The target was the bacterial DAHP synthase ferredoxin-like domain-containing protein.

Target sequence: MLIIMKKSADESAQVHIKEYLINRNFDIHQSTGANRVIIGVIGDTEKLEPADLEAMPGVLQVIRINKEE

Starting nanobody, numbered sequentially along its chain: QVQLVESGGGLVQAGGSLTLSCVASGRTSSILLMGWFRQAPGKEREFVAAIIRRSGNTNYADSVKGRFTISRDDAKNTVYLQMNSLKPEETAVYYCAAIWMERTGGRFLMDMYWGQGTQVTVSS

Predicted starting complex, target first:
Amino acid sequence: MLIIMKKSADESAQVHIKEYLINRNFDIHQSTGANRVIIGVIGDTEKLEPADLEAMPGVLQVIRINKEE
Amino acid sequence: QVQLVESGGGLVQAGGSLTLSCVASGRTSSILLMGWFRQAPGKEREFVAAIIRRSGNTNYADSVKGRFTISRDDAKNTVYLQMNSLKPEETAVYYCAAIWMERTGGRFLMDMYWGQGTQVTVSS
């Protein structure tokens, strides 16, 4: 599962969604470049609903990837 | 290091069709997915469609489902967006996007790349 952040998203929006995921026992990877903040979600992402994540402040789009690679 | 080049934009009447193309070059073997976003003046970029390289699974924005189709040609590192029944409100710059991911030493390296954009104008 990939979470693409809006360009306008501030640090607090990023912190909020990372904490939401960590509290639910997911591992996360943030993008390494400056092009756009992307949060890679690792774990049992079938328990996550994309619409719930897309409703969070600063989220542009949530995209599922098969087998969570 | 991925470069994306879009083509196929232009002027079309409402109800018309266009096909956009995006050719990827560089480290294309590490591309996880490719897709399309669009941006109207004064608005944030919005998602249109994506295709997962490995599975071929597609994702569409609700506003374009049934009218737009994303497809790929892996041999050419190219994705296409077929846009049918175009509406004036779909006037925007359309950006190709790629998410690149690589595993190195047990870590994930990840970035997102954008093309320069191609203008689509739908006249009433």

All structures and binding outcomes here were computed, not measured.

The first step combined Leu32Ile in CDR1 with Ala50His and Asn57Val in CDR2, and its predicted effect was to reduce binding. Originally, Leu32 had rested on the target's Ile65, Ala50 had grazed its Ile63, and Asn57 had hydrogen-bonded to its Asn66. The variant could not be placed reliably, so contacts could not explain the loss. The starting design remained the running best.

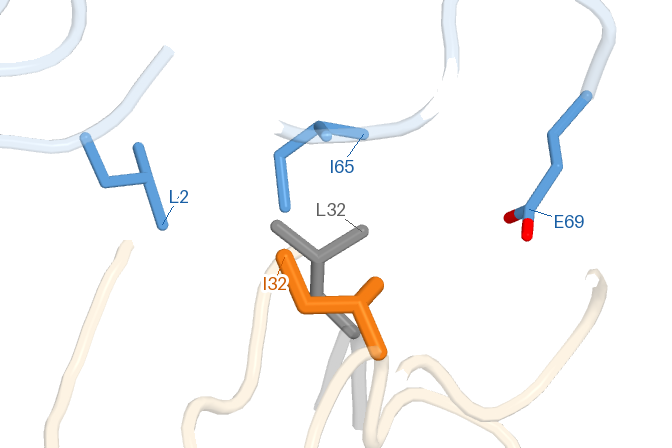
Leu32Ile, with the old side chain in gray, the new one in orange, and target Leu2, Ile65 and Glu69 in blue. These views use one predicted model apiece and draw its polar contacts as dashes; the text goes by what most predictions agree on, which may be fewer bonds.

For Asn57Arg with the CDR3 swaps Met101Arg and Met110Trp, the prediction was that binding was up, and all three were kept. Arg57 exchanged the bond to target Asn66 for a salt bridge with Glu69 and a hydrogen bond to the Arg64 backbone. Arg101 bonded to the backbone of target Glu69, which methionine had only brushed, and the binder's Ile52 and Ser55 also gained contact with that glutamate. Trp110 kept a backbone bond to target Thr32 while trading Gln30 and Ile38 for Leu2 and Gly40. Positive charge around the target's acidic tail plausibly helped, though no swap was isolated.

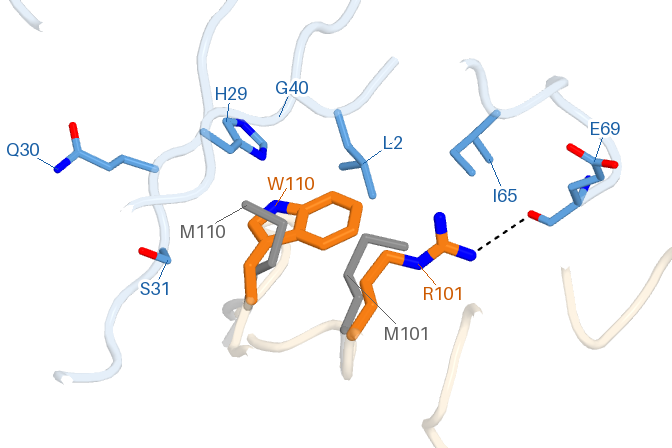
Met110Trp and Met101Arg, with target residues including Leu2, His29, Ser31 and Glu69.

Under Leu32Tyr, modelled affinity hardly moved, and leucine stayed. Tyrosine preserved the contact with target Ile65 and added hydrogen bonds to Glu69 and the Asn66 backbone. Packing lost by the binder's Ile52, Ile99 and Trp110 may have offset these gains.

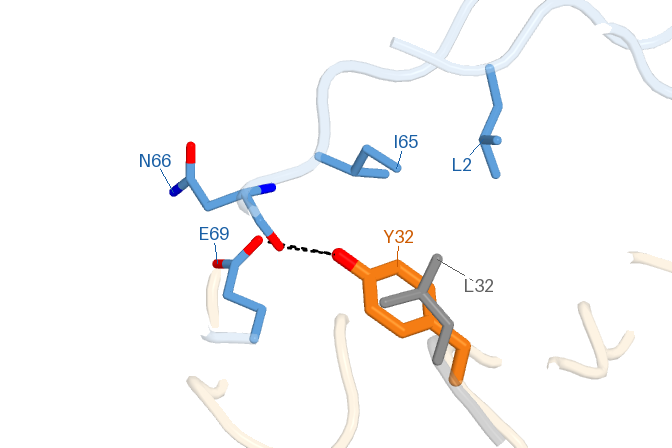
Leu32Tyr beside target Leu2, Ile65, Asn66 and Glu69.

What Leu32Arg, Ser55Phe and Leu109Ile did to predicted binding was reduce it, and they were dropped. Arg32 gave up target Ile65, Phe55 lost serine's hydrogen bond to target Glu69, and position 109 remained marginal. The binder's Trp110 also shifted its backbone bond from target Thr32 to Ser31. Either a charge at a hydrophobic contact or a bulky ring in place of a small hydroxyl could have been responsible.

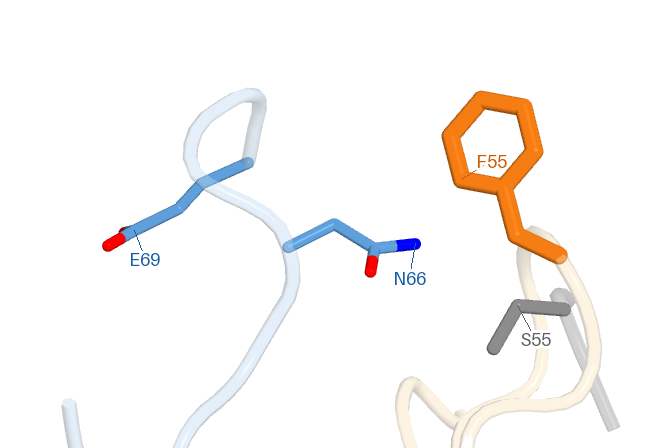
Ser55Phe near target Asn66 and Glu69.

The computed call for Arg54Lys in CDR2 was that binding was flat, so arginine stayed. Both residues lay against target Glu69 and hydrogen-bonded to the Glu68 backbone, suggesting that either long, positive side chain suited the acidic tail.

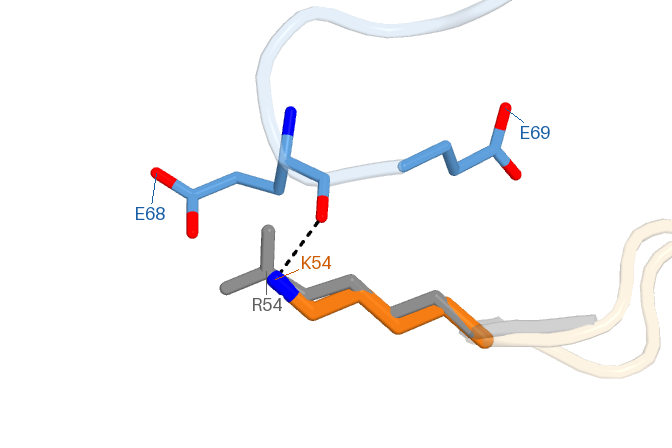
Arg54Lys with target Glu68 and Glu69.

With Leu109Asn in CDR3, predicted affinity moved upward, giving a new running best. Leucine had only grazed target Thr32, and asparagine found no lasting partner. Next door, however, the binder's Phe108 gained a backbone hydrogen bond to target His29, while its Ile52 left target Ile65. A polar residue may have suited this lightly engaged position and helped the loop settle.

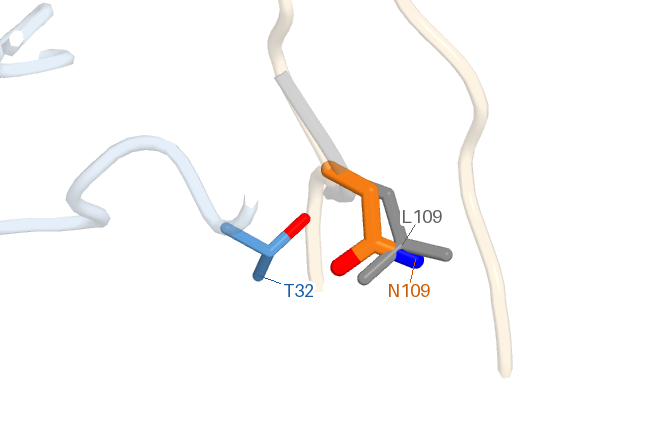
Leu109Asn near target Thr32.

Arg107Asn and Asp111Phe, both in CDR3, did essentially nothing to computed binding, and the running best stood. Asn107 lost a faint contact with target His29. Phe111 lay on target Ala34, whereas aspartate had skimmed Gly33 and Ile38. That packing may have been cancelled by losses elsewhere, including the binder's Phe108 leaving target Ile42 and its Met112 leaving target Ile38.

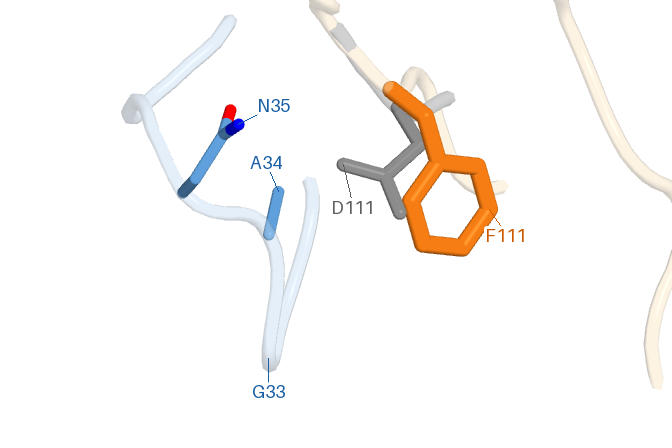
Asp111Phe beside target Gly33, Ala34 and Asn35.

For Trp100Leu together with Arg107Asn and Asp111Phe, predicted binding was up, and all three were carried forward. Phe111 again met target Ala34, and Asn107 brushed target His29. Comparison with the previous step pointed to Trp100Leu as the difference, yet neither residue at this CDR3 position touched the target steadily. The contacts did not explain the gain, though a smaller side chain may have fitted the loop better.

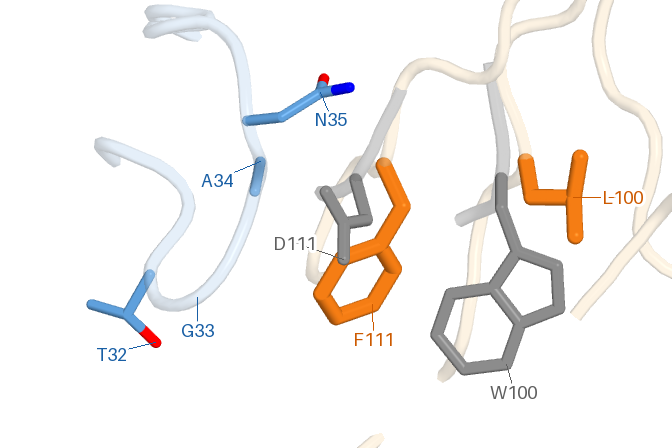
Asp111Phe and Trp100Leu, with the target stretch from Thr32 to Asn35.

Under Trp110Asn, expected affinity stayed about level, and tryptophan was retained. Asparagine lost the ring's contacts with target Leu2, His29 and Gly40 but kept Ile38 and the backbone bond to Ser31. The binder's Asn107 meanwhile settled against target His29. The backbone bond may have mattered more here than a large ring.

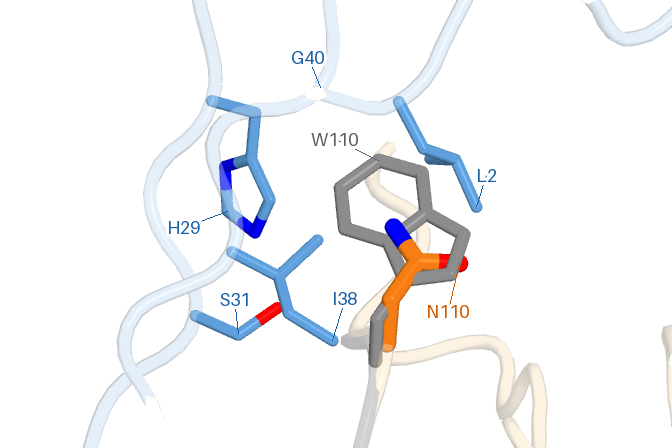
Trp110Asn among target Leu2, His29, Ser31, Ile38 and Gly40.

The effect of Ser55Ile, Arg57Asn and Phe111Tyr was to cut predicted binding sharply, and none was kept. Tyr111 sat on target Ala34 just as phenylalanine had. Positions 55 and 57, however, lost their hydrogen bond and salt bridge to target Glu69 and reached only Asn66, making the CDR2 swaps the likelier cause.

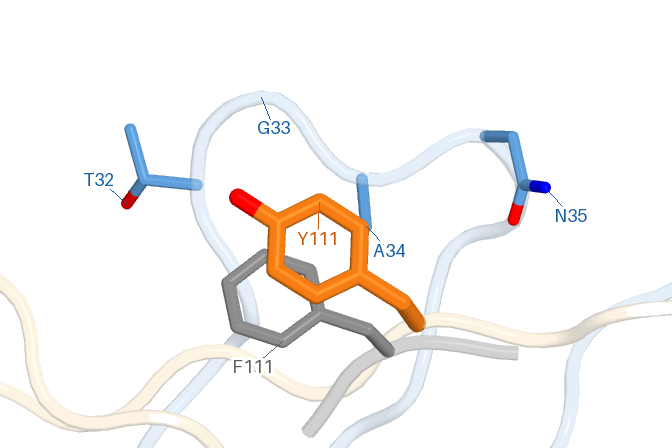
Phe111Tyr beside target Thr32, Gly33, Ala34 and Asn35.

The call for Leu33Ile, Ile52Leu and Arg57Asn was that modelled binding was down, leaving the running best unchanged. Ile33 still met target Ile63, and Leu52 touched target Ile65 as well as Glu69. Asn57, short and neutral, again lost arginine's links to target Glu69 and Arg64, which probably outweighed the added packing.

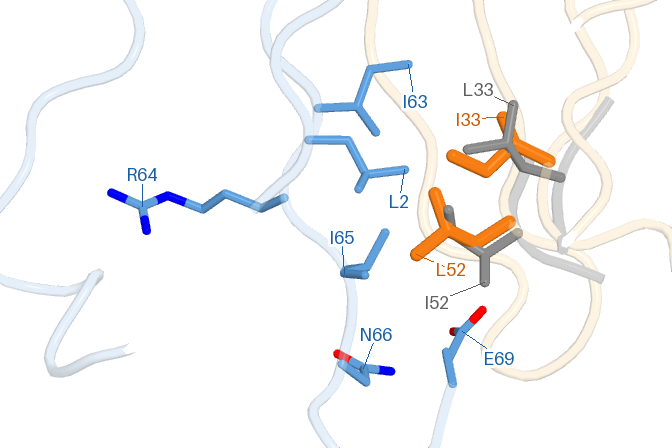
Ile52Leu and Leu33Ile, with target residues including Ile63, Ile65 and Glu69.

With Leu32Ile, Leu33Lys and Ile52Val, predicted affinity fell steeply, and the set was discarded. The original residues had covered target Ile65, Ile63 and Glu69, respectively, but the variant gave no trustworthy model of the complex. Placing lysine's charge against hydrophobic target Ile63 was one possible cost.

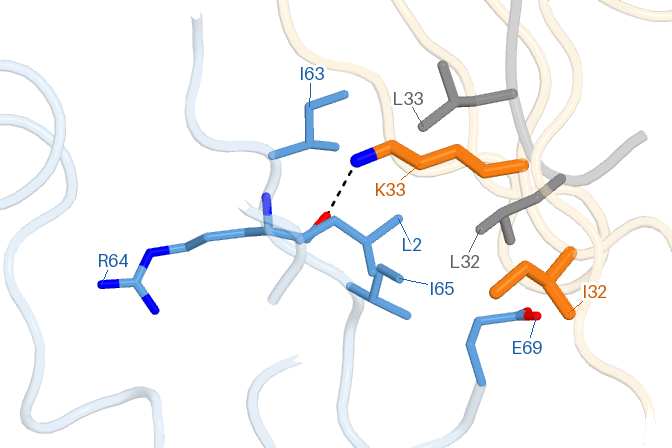
Leu33Lys and Leu32Ile, with target residues including Leu2, Ile63 and Ile65.

What Phe108Tyr and Trp110Tyr did to computed binding was improve it, and both joined the running best. Phe108 had by then lost steady contact, whereas Tyr108 made a backbone hydrogen bond to target His29. Tyr110 kept target Leu2, Ile38 and the Ser31 bond but released His29 and Gly40. The binder's Asn107 now lay against target His29, while its Asn109 bonded to that histidine and touched target Ser31. The pair seemed to seat the loop better, though neither swap could be credited alone.

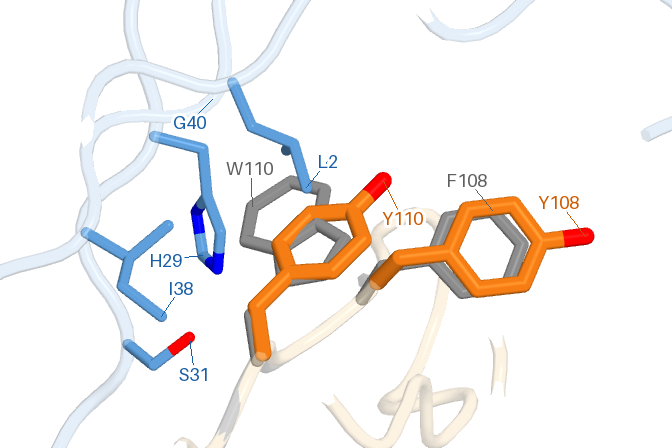
Trp110Tyr and Phe108Tyr among target Leu2, His29, Ser31, Ile38 and Gly40.

For Ser55Tyr, predicted binding was far down, and serine stayed. Tyrosine lay on target Lys67 instead of bonding to Glu69. The binder's Ile52 also lost that glutamate, and its Arg57 ended up near the like charge of target Arg64. This single swap suggested that a large ring could not replace the small hydroxyl holding the tail.

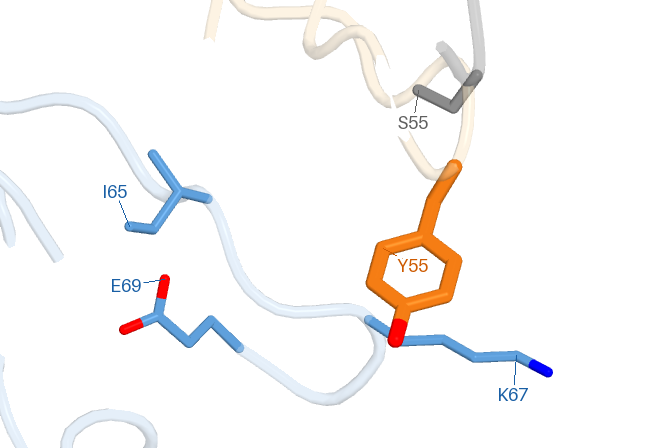
Ser55Tyr with target Ile65, Lys67 and Glu69.

Under Arg54Ala, modelled affinity dropped heavily, and the swap was rejected. Alanine no longer reached target Glu69, and the binder's Ile52 and Ser55 lost their packing and hydrogen bond to it, respectively. Since lysine had been tolerated, length, positive charge or both seemed necessary to keep this cluster together.

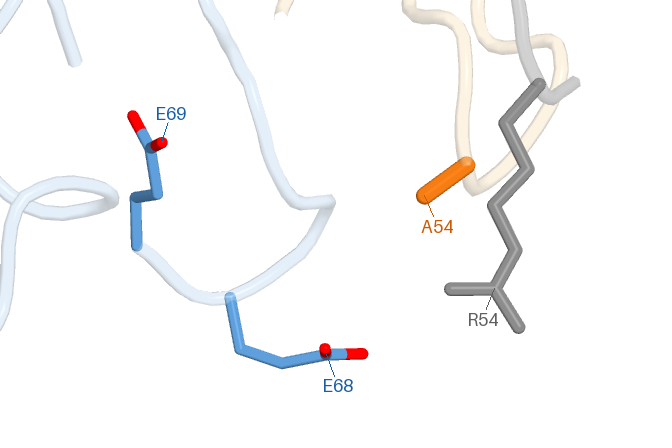
Arg54Ala near target Glu68 and Glu69.

Together, Ser55Thr, Arg57Val and Asn59Ser greatly reduced predicted binding and were not adopted. Position 59 still only skimmed target Ile63. Thr55 and Val57 lost target Glu69 and merely brushed Asn66, and the binder's Ile52 and Arg101 also let go of the glutamate. Keeping a hydroxyl at 55 was apparently not enough in this combination.

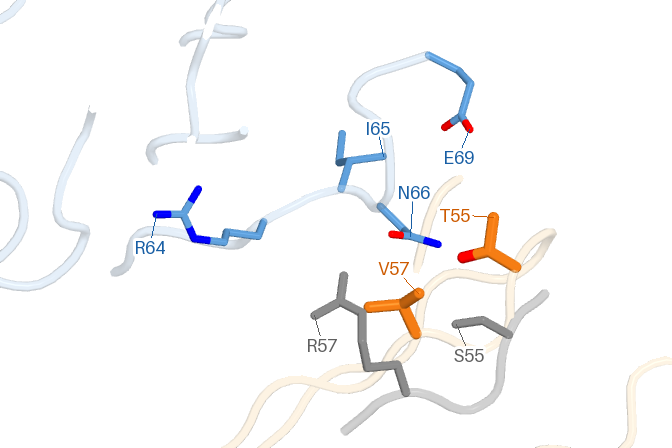
Arg57Val and Ser55Thr with target Arg64, Ile65, Asn66 and Glu69.

The call for Asn107Asp, Tyr110Lys and Phe111Gln was that computed binding was sharply down, and the running best held. Asp107 left target His29, Lys110 kept tyrosine's partners, and Gln111 traded target Ala34 for a bond to the Thr32 backbone. The binder's Ser55 also lost target Glu69. Since neutral asparagine had been tolerated at 110, a charge beside target Leu2 and Ile38 was a plausible but unisolated cause.

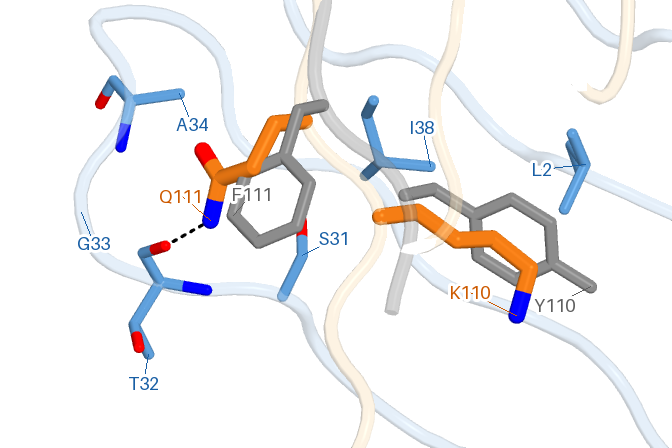
Tyr110Lys and Phe111Gln, with target residues including Leu2, Thr32, Ala34 and Ile38.

The best design overall carried Asn57Arg, Trp100Leu, Met101Arg, Arg107Asn, Phe108Tyr, Leu109Asn, Met110Tyr and Asp111Phe. It was predicted to bind far better than the start, with a confidently modelled interface.

Its sequence: QVQLVESGGGLVQAGGSLTLSCVASGRTSSILLMGWFRQAPGKEREFVAAIIRRSGRTNYADSVKGRFTISRDDAKNTVYLQMNSLKPEETAVYYCAAILRERTGGNYNYFMYWGQGTQVTVSS

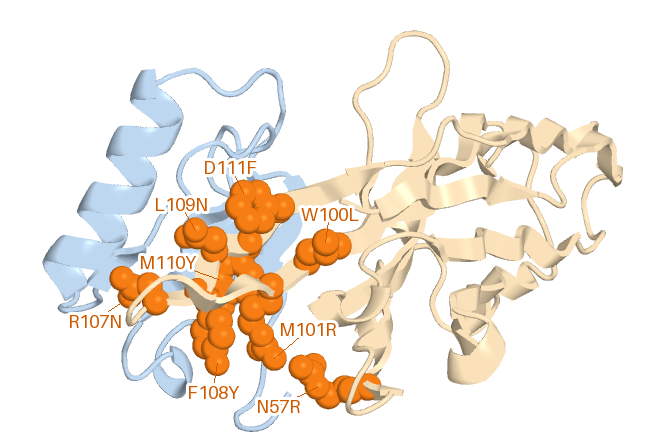
The whole final complex, with the target in pale blue, the binder in pale orange, and side chains that differ from the start as orange spheres.

The predictions favored, above all, a binder that surrounded the target's terminal Glu69. That meant a long, positive residue at 54, a small serine at 55 and arginine at 57, accompanied by Ile52 and Arg101. Along the target's His29 to Ala34 stretch, they favored neutral, polar residues at binder positions 107 and 109 and backbone hydrogen bonds from tyrosines at 108 and 110, with Phe111 alongside and leucine rather than tryptophan at 100. Hydrophobic packing completed the interface, with the binder's Leu32 and Leu33 on target Ile65 and Ile63, its framework Phe37 and Phe47 on target Leu60 and Gln61, and its Ile99 and Met112 around target Ile4. The predictions disfavored truncating Arg54, adding bulk at 55, and every combination that removed Arg57 or put a charge at 32, 33 or 110.